Substitutions in a minibinder against a 2Fe-2S domain protein

The target is a 2Fe-2S iron-sulfur cluster binding domain-containing protein from Pseudomonadota. All structures and outcomes here are computed rather than measured.

Target sequence: MPNVTFSSPLLSHPVTIFTADEESSNVLALAEAHRIPLPHVCGRGECGDCMIDVLTLSGKLLGSILTEKEKARLSAAGKMTPEDIRLAEAKDIAPRYRLACQFVPRYEDVLVKFSGRPGDA

Starting design: GEGGGEEELRELYERIARLRRNYERMKRVIEEEIKDPREKRKRVEELEEMMEEEIRRYIEEFRRRN

The 66-residue binder lays two helices against the target's strands and neighbouring loops. From helix 1, R18, L19 and N22 meet target F18, while M26, V29 and I30 gather around target L57. From helix 2, M50, E53, E54 and R57 line the target stretch from H13 to T16. Salt bridges join binder R25, E33 and E46 to target D109, K60 and K113, respectively. This design begins as the current lead, the reference for each trial.

Trial 1. With E53R swapped into helix 2, is the binder predicted to hold the target any differently?

Result: Yes, its predicted hold weakens. Binder E53 rests against target H13 and P14. The substitution reverses the charge, but the variant has no reliable pose, leaving the cause unclear.

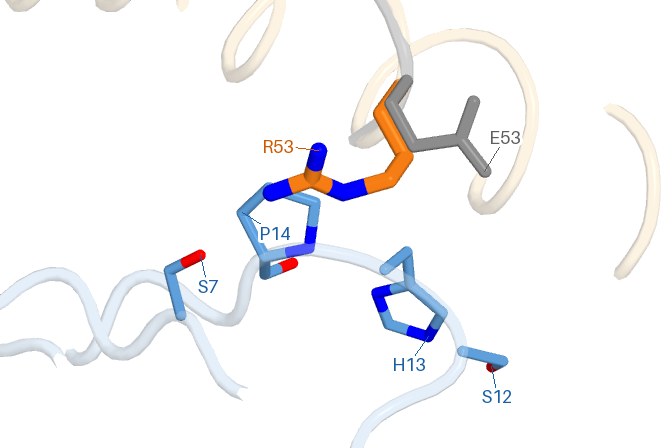
E53R overlaid on the earlier design's pose near target H13 and P14, with the old side chain gray, the new one orange and target residues blue. The close-ups each come from a single predicted structure, whose polar contacts are dashed; some don't hold up in repeat predictions, and the text doesn't count them.

Trial 2. Is the predicted effect of E33Y, in helix 1, enhancing, neutral or detrimental?

Result: Detrimental. Binder E33 touches target S58 and pairs with K60. Tyrosine cannot form that salt bridge, which may matter, although the variant cannot be placed with confidence.

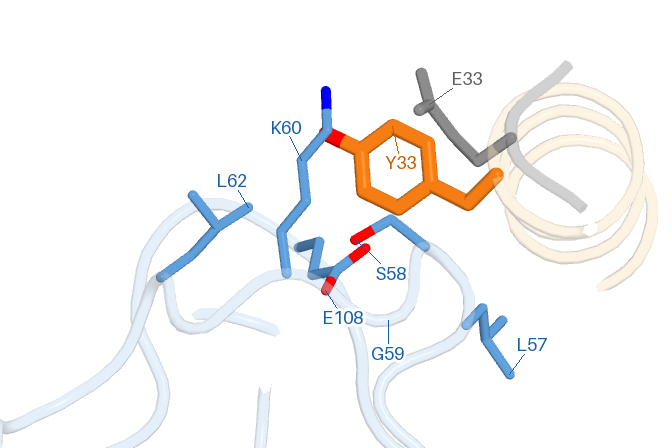
E33Y overlaid on the earlier design's pose, near target S58 and K60.

Trial 3. Claim: E33W is predicted to bind better than the current lead. Agree or disagree?

Result: Disagree; predicted binding is worse. Tryptophan also gives up the charge that pairs with target K60, and the pose is again uncertain. Bulky aromatics seem ill suited to this polar loop.

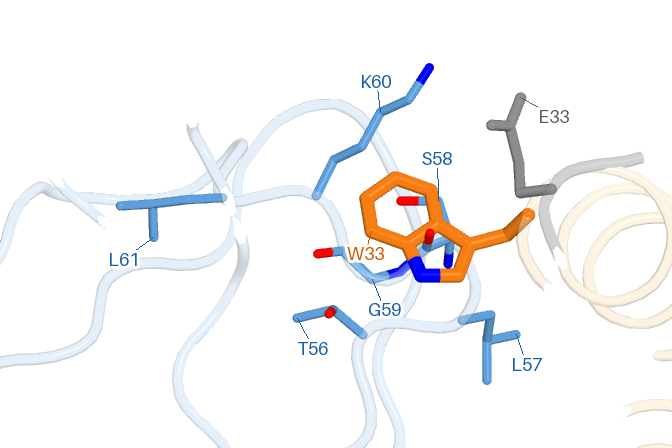
E33W overlaid on the earlier design's pose, near target S58, G59 and K60.

Trial 4. What verdict would you give R43W, in helix 2?

Result: Favourable; predicted binding goes up. Binder R43 has no lasting target contact, whereas tryptophan lies against target L55, L111 and K113. Covering these leucines with a broad ring plausibly outweighs binder M26 losing touch with L111. R43W joins the current lead.

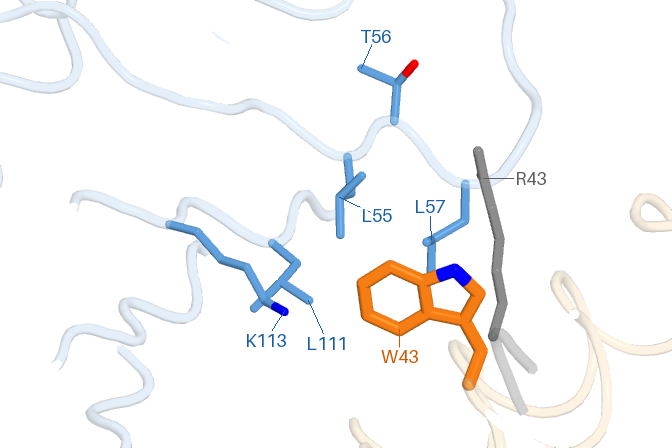
R43W beside target L55, L111 and K113.

Trial 5. Estimate whether M26F, in helix 1, improves, impairs or maintains predicted binding.

Result: Likely maintains. Binder M26 touches only target L57, while phenylalanine also reaches L55, D109, V110 and L111. Binder N22 moves its hydrogen bond from target N3 to T5 and leaves F18. Binder Y23 gains target T5, and binder R25 gains target L57 as binder I30 loses it. These changes may cancel, and the substitution is not kept.

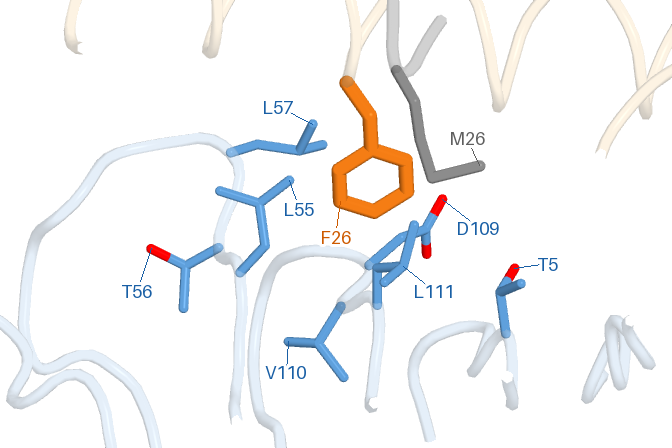
M26F among target L55, L57, D109, V110 and L111.

Trial 6. With L19W in helix 1 and R57K in helix 2, does the predicted hold change?

Result: Yes, it is predicted to be far weaker. Binder L19 sits against target T16 and F18, and binder R57 hydrogen-bonds to target H13. Tryptophan might crowd its site, or the shorter lysine might fall short. No dependable pose emerges, and neither substitution can be singled out.

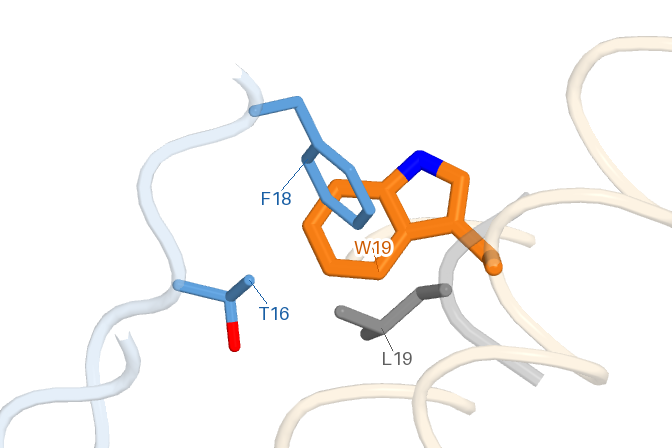
L19W beside target T16 and F18.

Trial 7. Classify the predicted effect of R57Y on affinity: enhancing, neutral or detrimental?

Result: Enhancing. Tyrosine gives up arginine's hydrogen bond to target H13 but still lies against it, while binder N22 loses contact with target F18. An aromatic ring may suit the histidine better, though the contacts alone do not explain the gain. R57Y is carried forward.

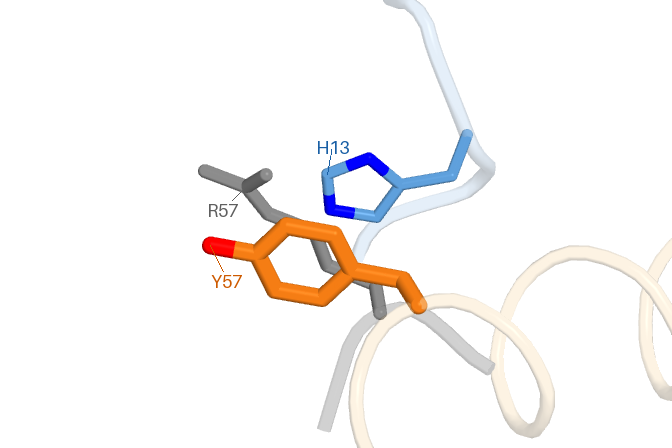
R57Y beside target H13.

Trial 8. Claim: M50Q, in helix 2, is predicted to bind better than the current lead. Agree or disagree?

Result: Disagree; it is predicted to bind worse. Both side chains touch target P14 and L111, so the difference probably lies in chemistry: a polar amide suits these nonpolar partners less well than methionine does.

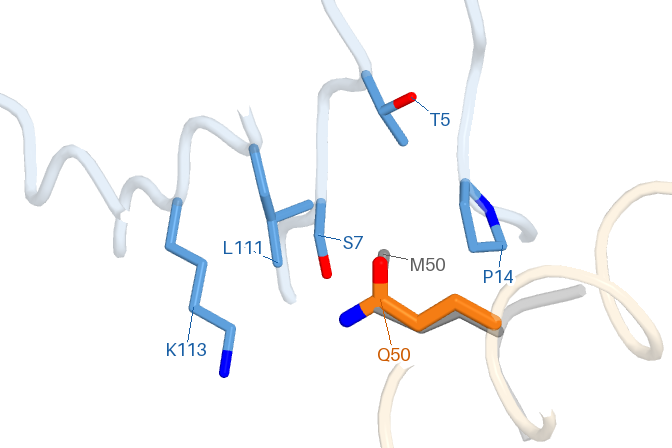
M50Q beside target P14 and L111.

Trial 9. What verdict would you give E54Y, in helix 2?

Result: Strongly unfavourable; predicted binding falls steeply. Binder E54 lies along target P14, V15 and T16, hydrogen-bonding to both the backbone and side chain of T16. Tyrosine is unlikely to reproduce those bonds, and the variant has no trustworthy pose.

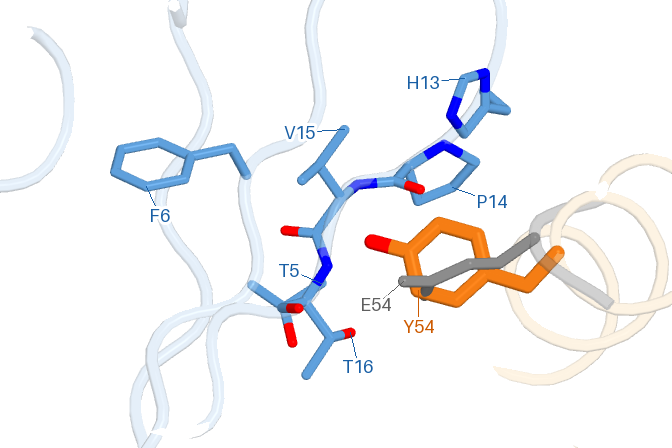
E54Y overlaid on the earlier design's pose, near target P14, V15 and T16.

Trial 10. Estimate whether E54M improves, impairs or maintains predicted binding.

Result: Likely impairs, by a large margin. Methionine is flexible and close to glutamate in size, yet the pose is again uncertain. This points to the lost hydrogen bonds with target T16, rather than bulk alone.

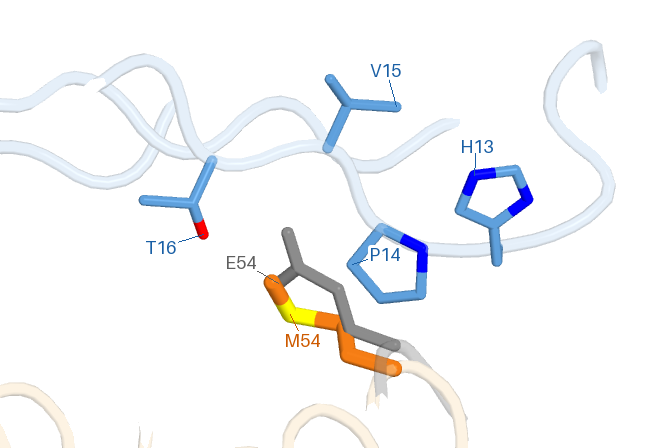
E54M overlaid on the earlier design's pose, near target P14, V15 and T16.

Trial 11. If Y23V in helix 1 accompanies E54Y, is the predicted hold any different from the current lead's?

Result: Yes, it is predicted to be far weaker. Binder Y23 only grazes target T5, P14 and T16, and the variant has no convincing pose. E54Y alone already causes a large drop, so the effect of valine remains unknown.

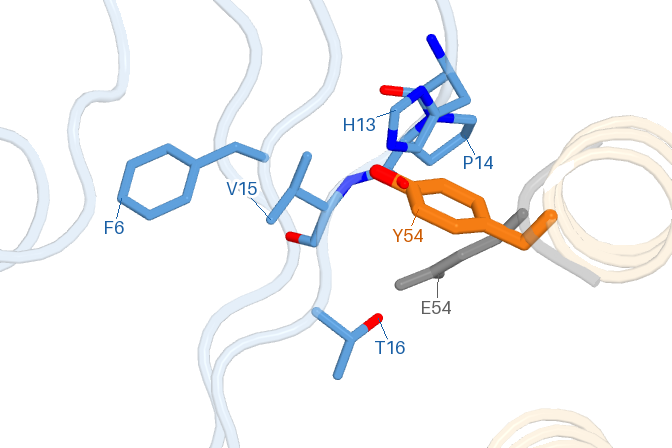
E54Y overlaid on the earlier design's pose, near target H13, P14 and T16.

Trial 12. Is the predicted effect of N22R, in helix 1, enhancing, neutral or detrimental?

Result: Detrimental. Binder N22 hydrogen-bonds to target N3. Arginine instead touches target N3, T16 and D109, forms a salt bridge with D109, and hydrogen-bonds to T5 and the V110 backbone. These added contacts do not explain the decline; burying a long, charged side chain may cost more than they return.

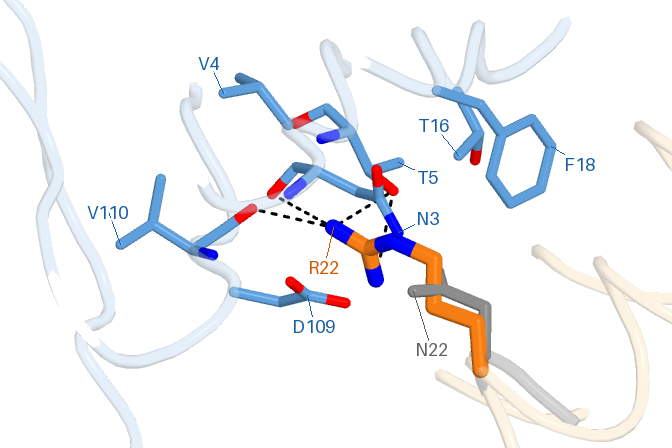
N22R among target N3, T5, T16, D109 and V110.

Trial 13. Claim: M26F together with E33R is predicted to bind better than the current lead. Agree or disagree?

Result: Agree, predicted binding improves. Binder F26 again spreads from target L57 to L55, D109, V110 and L111. Binder E33 by now only touches target S58, whereas arginine donates hydrogen bonds to the backbone of target T56 and L57. Binder Y23 and R25 gain target T5 and L57, respectively, and binder N22 loses its bond to target N3. M26F was neutral on an earlier lead, hinting that arginine helps, but E33R is not tested alone. Both are kept.

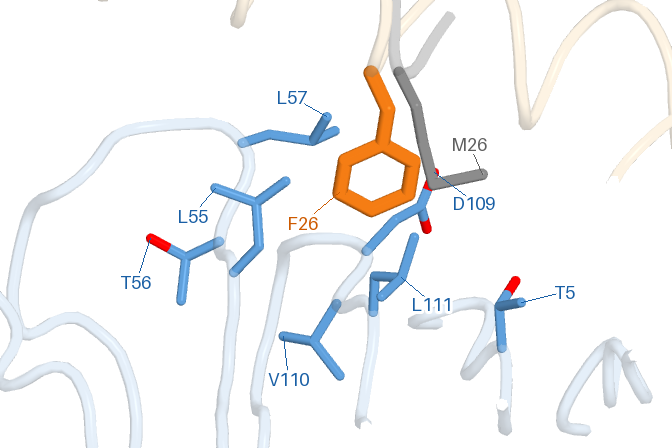
M26F among target L55, L57, D109, V110 and L111.

Trial 14. What verdict would you give E53R on the current lead?

Result: Neutral; predicted binding is flat. Binder E53 now only brushes target H13 and P14. Arginine touches P14 and hydrogen-bonds to the target S12 backbone, without evident benefit. Its contrast with trial 1 suggests that the effect depends on the rest of the binder. It is not kept.

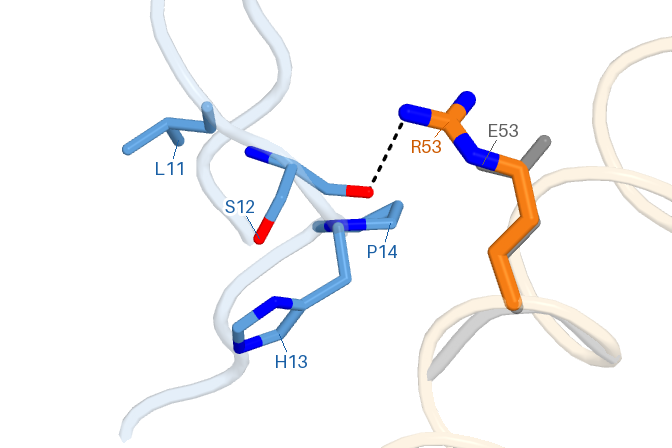
E53R beside target S12, H13 and P14.

Trial 15. Estimate whether R15Q, in helix 1, improves, impairs or maintains predicted binding.

Result: Likely maintains. Binder R15 has no persistent target contact, and glutamine only skims target F18, probably too lightly to matter. The current lead stands.

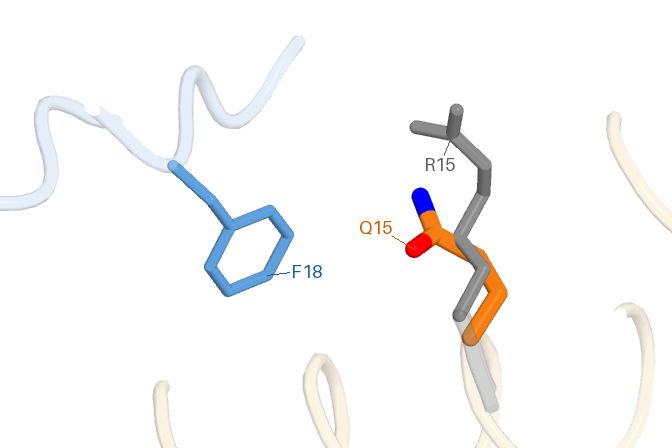
R15Q near target F18.

Trial 16. With K35E swapped into the binder's loop, does the predicted hold change?

Result: Not really; the prediction is about the same. Neither side chain makes steady contact with the target, which probably explains why reversing the charge does so little. It is not kept.

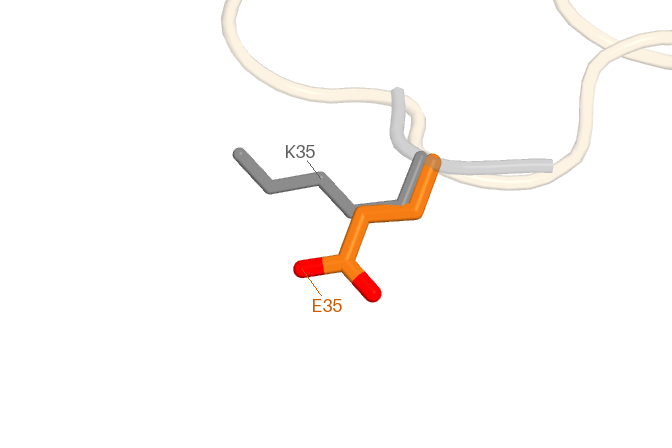
K35E, with no target residue close enough to be drawn.

The best design carries M26F, E33R, R43W and R57Y. It is predicted to bind far better than the start, with a confidently modelled interface.

Final design: GEGGGEEELRELYERIARLRRNYERFKRVIEERIKDPREKRKWVEELEEMMEEEIRYYIEEFRRRN

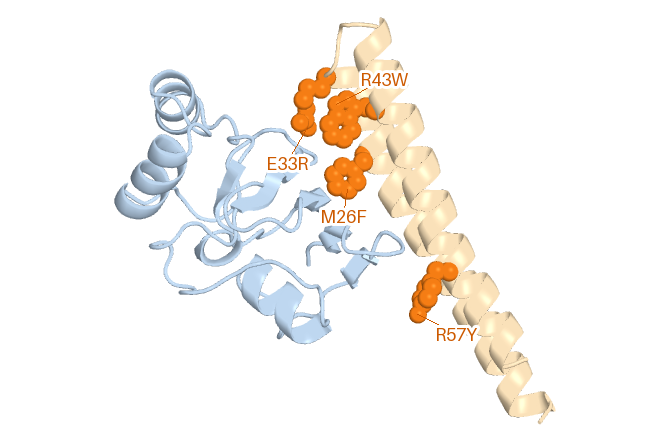
The final complex, with the target pale blue, the binder pale orange and side chains that differ from the start as orange spheres.

The predictions favour glutamate at binder position 54, hydrogen-bonded to target T16, flanked by nonpolar M50 on target P14 and L111 and aromatic Y57 on target H13. They also favour hydrophobic cover over target L55, L57 and L111, with binder F26 paired with R33, which bonds to the target backbone. Tryptophan at binder position 43 helps when introduced, although its contacts are not among those seen in the final interface. Binder R18 and L19 stay on target F18, and binder R25 and E46 keep their salt bridges to target D109 and K113.

In the binder, the predictions argue against tyrosine or methionine at 54, glutamine at 50, large aromatics at 33, arginine at 22, and L19W combined with R57K. The substitutions tried at 15, 35 and 53 offer no predicted gain, and extra contacts alone do not ensure one.